# Shaping a minibinder for a DUF2255 family protein

Our target is a DUF2255 family protein from a Chloroflexota bacterium: MKGMAKKSEDLLWKLAESDEVDIETRRDAKSPLHRTTIWIVPTEDGIYIRSYKGKKGRWYQEAIANPHVTIRVGRRKGAARAEPEHSPLVIRAVNAAYRKKYGERWPEETKEMFKRSILPTTLRLTPA

We start from this 64-residue minibinder: SREEERRRLRREVREAEEAIRRGKLTAIRALFLLKKLLRAAERLYPSGGSRAERKIERLLDEVE

Folding the sequences together gives this model.
């Protein structure tokens, strides 16, 4: 499969360069929007997020119910689709991306992202 | 001493609650801080069930 060439030029990829982003989620079109500040990581093949509260996280539960989400950094925003990612090879690459992006500055917090309760909340973000 | 550490923990929990209530922390930073405080509470009260631990757990539930 051909990945996105020059992924750094995509709006979603540029948003993923920030340390923290806001994700806007809602259960469905009739439900209120909620905005939550989260971590985000790029790999060579995609952009990924995890819920620090595991499957109990409200934004995670809403994204599972309704995969159409918005990523924001300041006044910039990008619509995205969030889909579960369970491939062990991809999970390893996502772990490496967390270590690369956050591991030196926040070593304990980065290790939390690898917990058994959190790994299954890995979602791939694609531009909508 | 352990009692001094417990007093410091209680003070830090109150400060964290205030910062969260005032909107001084993003959700992810609040969660990181609360988890750090929870680990400290578990060390200082190994039997579990402390007032500090319960308050931290309530704050964790409230932060989105």
């Amino acid at each position: 499969m051909k990945g996105m060439a020059k992924k750094s030029e995509d709006l979603l990829w540029k948003l993923a360069e920030s340390d923290e982003v806001d994700i806007e989620t809602r259960r469905d079109a009739k439900s209120p929007l909620h905005r939550t500040t989260i971590w985000i990581v790029p790999t060579e093949d995609g952009i990924y997020i995890r819920s620090y509260k595991g499957k109990k996280g409200r934004w995670y539960q809403e994204a599972i119910a309704n995969p159409h989400v918005t990523i924001r950094v300041g006044r910039r925003k990008g619509a995205a689709r969030a889909e579960p990612e369970h491939s062990p090879l991809v999970i390893r690459a996502v772990n490496a991306a967390y270590r690369k992006k956050y591991g030196e500055r926040w070593p304990e917090e980065t290790k939390e992202m690898f917990k058994r309760s959190i790994l299954p909340t890995t979602l791939r973000l694609t531009p909508a | 001493s352990r009692e001094e550490e417990r007093r410091r923990l209680r003070r830090e929990v109150r400060e964290a609650e205030e910062a969260i209530r005032r909107g001084k922390l993003t959700a992810i930073r609040a969660l990181f801080l609360l988890k750090k405080l929870l680990r400290a509470a578990e060390r200082l009260y190994p039997s579990g069930g402390s007032r500090a631990e319960r308050k931290i757990e309530r704050l964790l539930d409230e932060v989105e």

Every structure and every effect on binding here is computed rather than measured.

Let's walk around the site. The target offers a strand, Thr36 through Trp39, along with Glu20, Tyr52 and Lys53 in loops and Arg58, Glu109 and Glu112 on helices.

The binder's second helix lays Ile28, Leu31 and Phe32 against the target's Tyr52 and its neighbours. From the same helix, Arg29 forms a salt bridge with target Glu20, while Lys35 and Arg39 pair with target Glu112. The end of the binder's third helix and its short tail meet target Lys53 and Arg58. Each variant is made from the best design so far and compared with it.

## The second helix and the binder's C-terminal end

Phe32Ala presumably makes the binder inferior to the starting design at binding the target. The phenylalanine rests against the target's Trp39, Tyr52 and Glu109, and with alanine the binder cannot be placed reliably. A methyl group probably cannot cover that aromatic patch as a ring does. We keep Phe32.

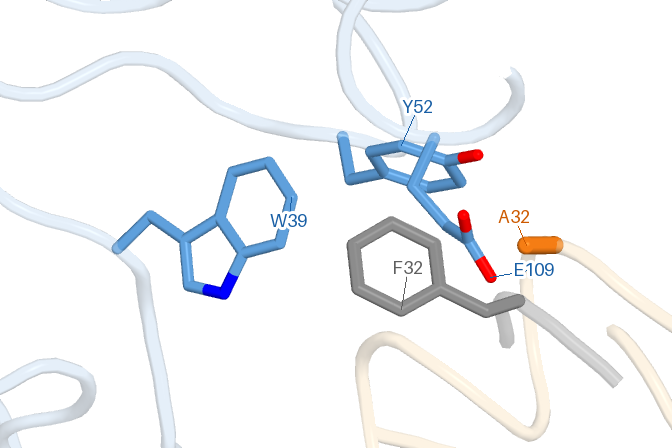
Phe32Ala, with the old side chain in gray, the new one in orange, and target Trp39, Tyr52 and Glu109 in blue. Dashes in these pictures mark polar contacts in a single prediction; only those that persist from model to model count as bonds in the text.

Now take Val63Ile, in the tail. The prediction is that it reduces binding. Valine's backbone hydrogen-bonds to target Lys53, whereas the isoleucine variant has no dependable pose. Isoleucine offers the same backbone, so that contact doesn't explain the loss. Valine stays.

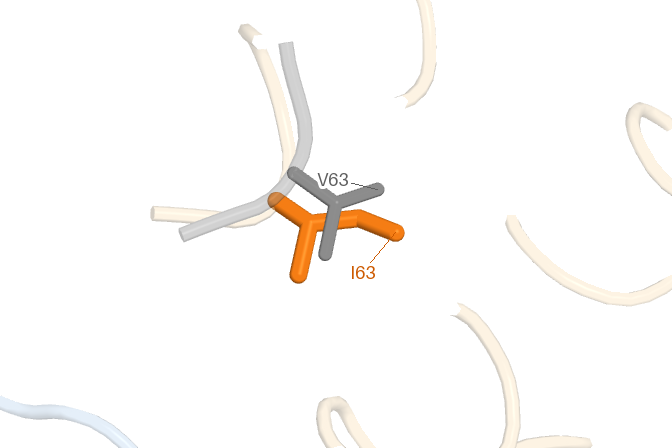
Val63Ile, with no target residue near enough to be drawn.

Ala27Leu against the best design so far: much weaker, as predicted. Alanine, on the second helix, just grazes target Thr36 and Thr37, and with leucine the binder's placement becomes uncertain. A light contact may mean there is little room beside the strand. We keep alanine.

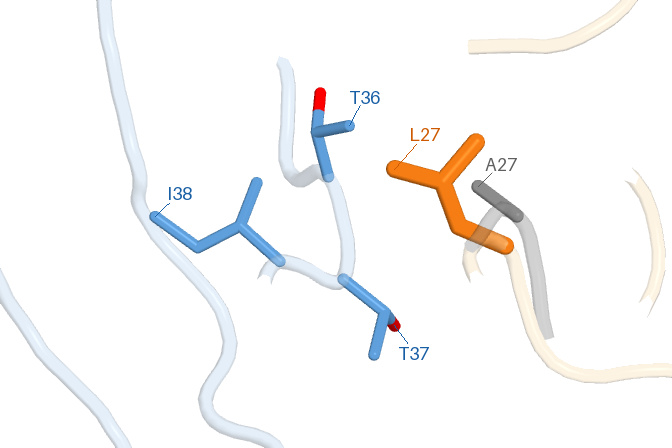
Ala27Leu laid onto the earlier pose, beside target Thr36, Thr37 and Ile38.

Glu64Leu, at the tip of the tail, is expected to leave us with an inferior binder. Glutamate makes salt bridges to target Lys53 and Arg58. With leucine the pose shifts: its side chain lies against target Ile38, Trp39 and Tyr52, and its backbone hydrogen-bonds to target Thr37, Tyr52 and Trp59.

The binder's Thr26 and Ile28 also lose their packing against target Thr37, while its Ala27 and Ile28 gain backbone hydrogen bonds to target Glu20. Apparently the new arrangement doesn't repay the lost charge pairing, and we set it aside.

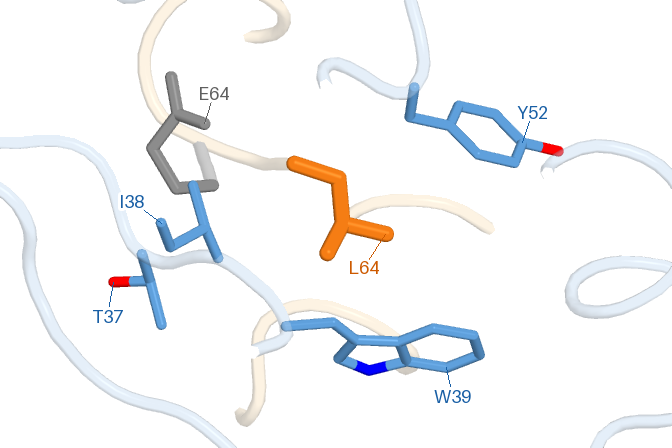
Glu64Leu, with the old binder laid onto the new pose, near target Thr37, Ile38, Trp39 and Tyr52.

Look next at Asp61Glu, on the third helix. The computed call is that it does little to binding. Both residues only brush target Lys53, and keeping the charge at such a marginal contact probably changes little. We stay with aspartate.

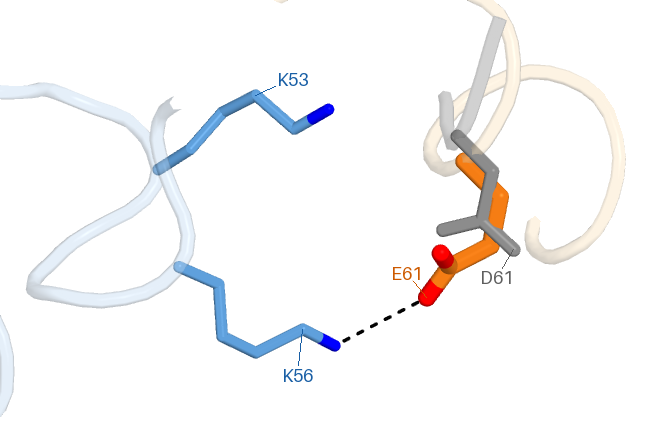
Asp61Glu beside target Lys53 and Lys56.

Ala27Glu, compared with the best design so far, is modelled as far weaker. Alanine's faint contact with target Thr36 and Thr37 gives way to an unresolved pose. Glutamate adds both length and charge where space may be tight, and we drop it.

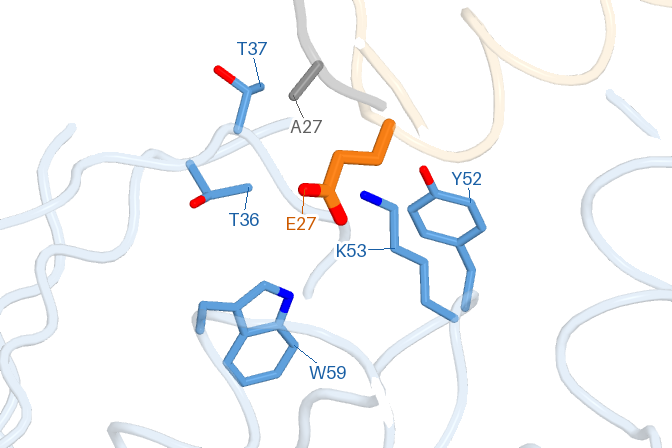
Ala27Glu with target Thr36, Thr37, Tyr52, Lys53 and Trp59.

Ala27Val is predicted to make the binder greatly inferior. Where alanine skims target Thr36 and Thr37, valine yields no trustworthy placement. Even this modest enlargement may crowd the strand, and valine's branching also suits a helix less well. Alanine remains.

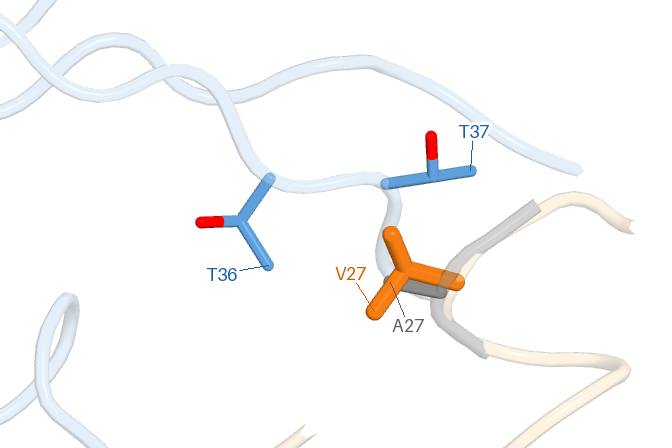
Ala27Val laid onto the earlier pose, next to target Thr36 and Thr37.

Back at the tail we have Glu64Phe, and the prediction is reduced binding. An aromatic ring cannot reproduce glutamate's salt bridges with target Lys53 and Arg58, and no clear alternative pose emerges. Losing the charge is a plausible cause, and glutamate stays.

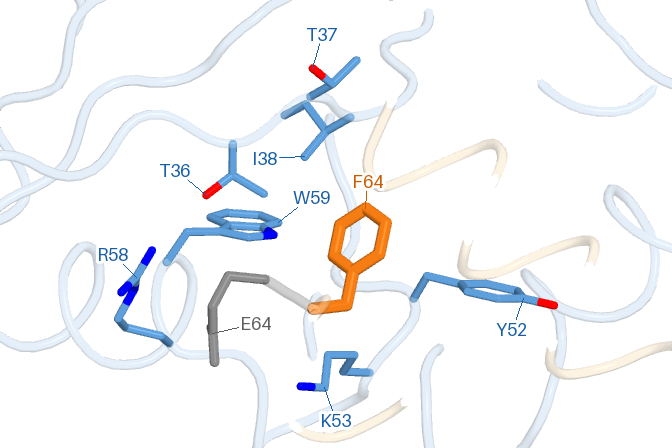
Glu64Phe laid onto the earlier pose, among target residues including Tyr52, Lys53, Arg58 and Trp59.

## The loop, the aromatic patch and the tail

Thr26His versus the best design so far: much weaker in the prediction. Threonine, in the loop before the second helix, hydrogen-bonds to target Glu20 and leans on target Thr37. With histidine the docking is uncertain, perhaps because the ring is too bulky for this corner. We keep threonine.

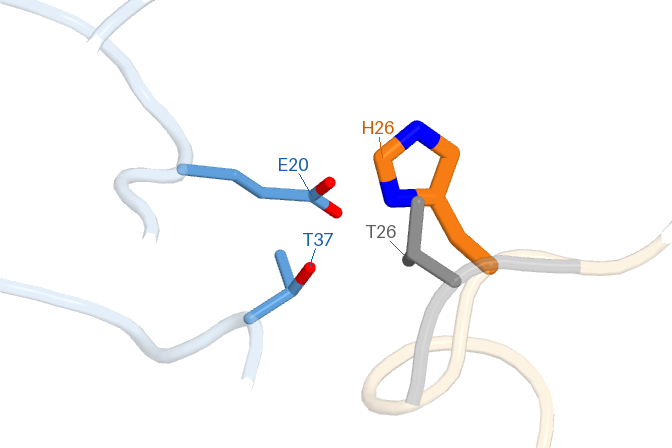
Thr26His laid onto the earlier pose, with target Glu20 and Thr37.

Phe32Trp is computed to give an inferior binder. Tryptophan keeps phenylalanine's contacts with target Trp39, Tyr52 and Glu109 and reaches Glu112 and Met113 too, while binder Glu64 gains a hydrogen bond to the backbone of target Trp59.

But the binder's Ile28, Arg29 and Leu31 lose their packing against target Thr37, Glu20 and Lys53, respectively. The larger ring seems to gain its contacts at its neighbours' expense, so we retain phenylalanine.

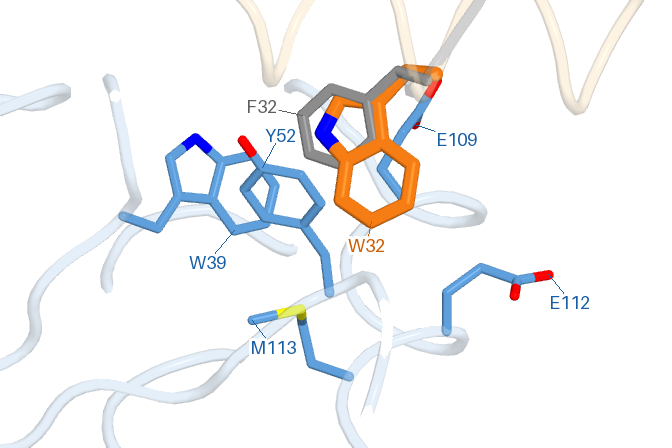
Phe32Trp with target Trp39, Tyr52, Glu109, Glu112 and Met113.

Consider Val63Gln. The predicted call is a sharp reduction in binding. Valine has its backbone bond to target Lys53, but the glutamine variant finds no convincing pose. Again the contacts offer no explanation, though valine may help shape the tail. It stays.

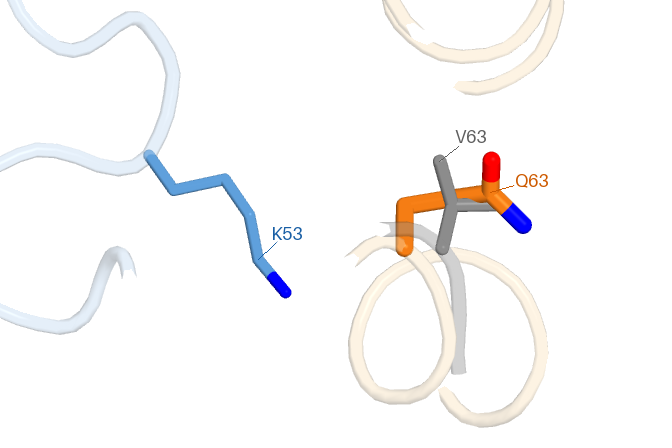
Val63Gln laid onto the earlier pose, beside target Lys53.

Set against the best design so far, Glu64Tyr is modelled as far weaker. The charge that pairs with target Lys53 and Arg58 is gone, and the binder's position is left in doubt. A hydroxyl on a ring is apparently no substitute for a carboxylate, so we discard this edit.

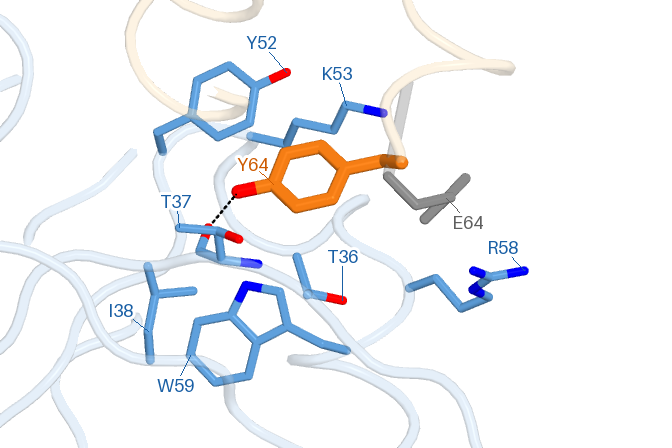
Glu64Tyr among target residues including Tyr52, Lys53, Arg58 and Trp59.

Glu64Gln is expected to make the binder greatly inferior. Glutamine has nearly glutamate's shape, but it cannot form salt bridges with target Lys53 and Arg58, and no reliable pose appears. That points to charge, which the leucine, phenylalanine and tyrosine edits also remove. The starting design is still our best design so far.

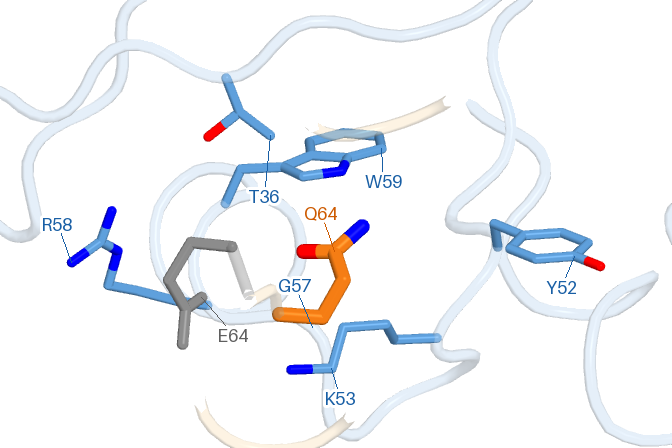
Glu64Gln laid onto the earlier pose, near target residues including Lys53, Gly57 and Arg58.

## The target's strand and its Tyr52 loop

Turn to Ile28Leu, on the second helix. The prediction is that it enhances binding. Isoleucine touches target Glu20, Thr37, Trp39 and Tyr52, while leucine touches target Glu20, Thr37 and Ile38. Binder Thr26 and Arg29 also stop packing against target Thr37 and Glu20, respectively.

The contacts alone don't explain the gain. Leucine branches farther from the backbone, which may suit both its own helix and the target's strand. We carry Leu28 forward.

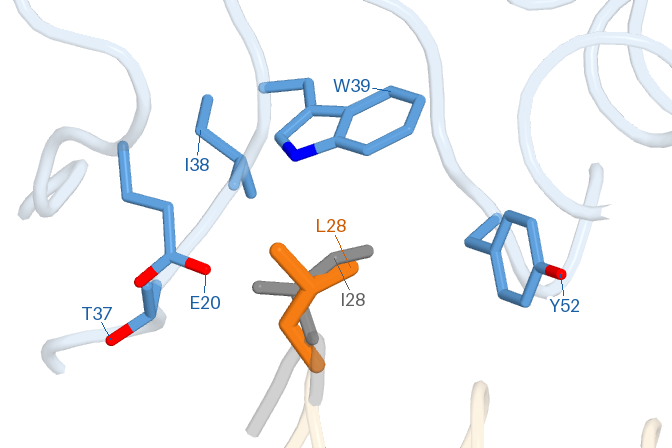
Ile28Leu with target Glu20, Thr37, Ile38, Trp39 and Tyr52.

Leu60Trp against that updated design: much stronger, by prediction. On the third helix, leucine holds target Lys53 through a backbone hydrogen bond. Tryptophan keeps that bond and adds packing against target Tyr52 and Lys53. Its broad ring plausibly suits both an aromatic neighbour and lysine's long hydrocarbon stem.

Elsewhere, binder Thr26 regains target Thr37, and binder Glu64 settles against target Thr36 and Lys53. Binder Lys35 gives up its contact with target Tyr52 and its salt bridge to target Glu112, and binder Asp61 loses a backbone hydrogen bond to target Lys53. The gains appear to outweigh these losses, and Trp60 joins Leu28.

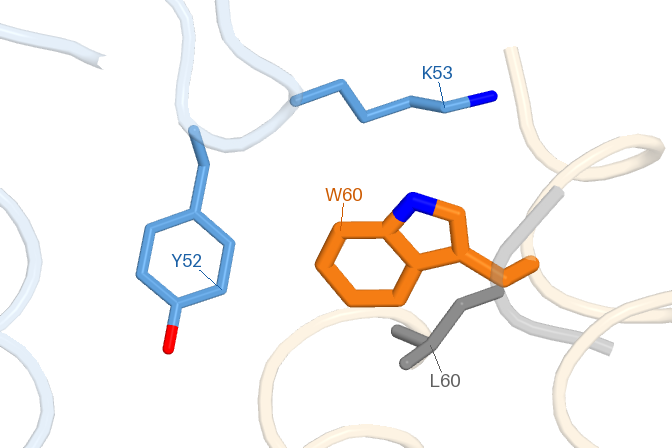
Leu60Trp beside target Tyr52 and Lys53.

Ala27Pro is predicted to make the binder far inferior to the best design so far. Alanine lightly meets target Thr36 and Thr37, and proline grazes only Thr37. That small difference hardly explains the result, though proline's ring may crowd the site or constrain the backbone. We keep alanine.

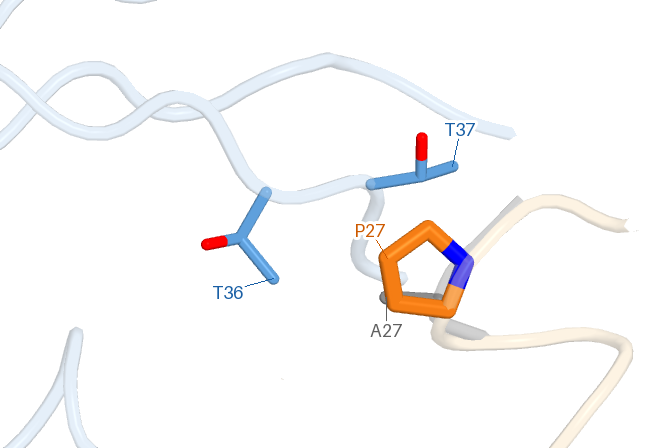
Ala27Pro next to target Thr36 and Thr37.

Now look at Thr26Ser. The computed call is about the same binding. In this design threonine simply rests against target Thr37, and serine does likewise, so the extra methyl group seems dispensable. Threonine stays.

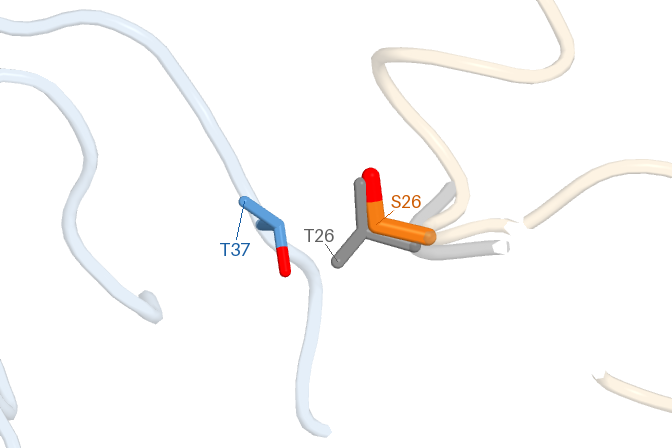
Thr26Ser beside target Thr37.

## The whole interface

The best design overall is Ile28Leu/Leu60Trp, predicted to bind far better than the start. Here is its sequence: SREEERRRLRREVREAEEAIRRGKLTALRALFLLKKLLRAAERLYPSGGSRAERKIERLWDEVE

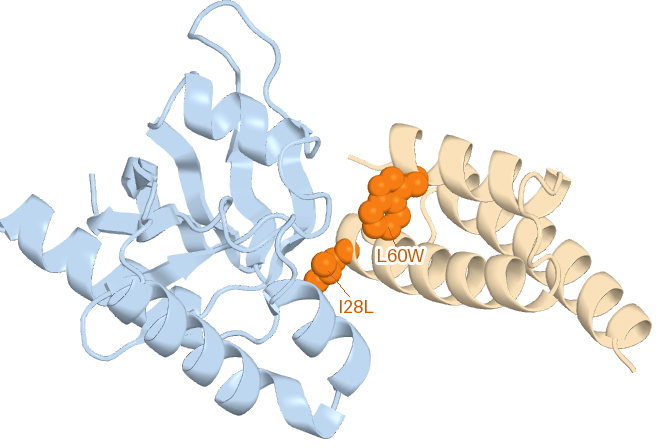
The final complex, with the target in pale blue, the binder in pale orange and the Ile28Leu/Leu60Trp side chains as orange spheres.

So what does this target want? The predictions favor well-fitted hydrophobic side chains at the centre. That means leucine at binder position 28 against the target's strand, and tryptophan at 60, which joins binder Leu31 on target Tyr52 and Lys53. Over target Trp39 and Tyr52, they prefer phenylalanine at binder position 32 to either alanine or tryptophan.

Around that centre, binder Arg29 and Arg39 pair with target Glu20 and Glu112, although no variant tests them. In the binder's tail, the predictions favor valine at 63 and glutamate at 64. Those preferences come from the starting design, and in the final complex Glu64 meets target Lys53 and Arg58 through packing and hydrogen bonds rather than salt bridges.

Beside the target's strand, they favor small binder residues: threonine or serine at 26, and alanine at 27. The things to avoid, by these predictions, are added bulk at those positions, proline at 27, and an uncharged side chain at 64.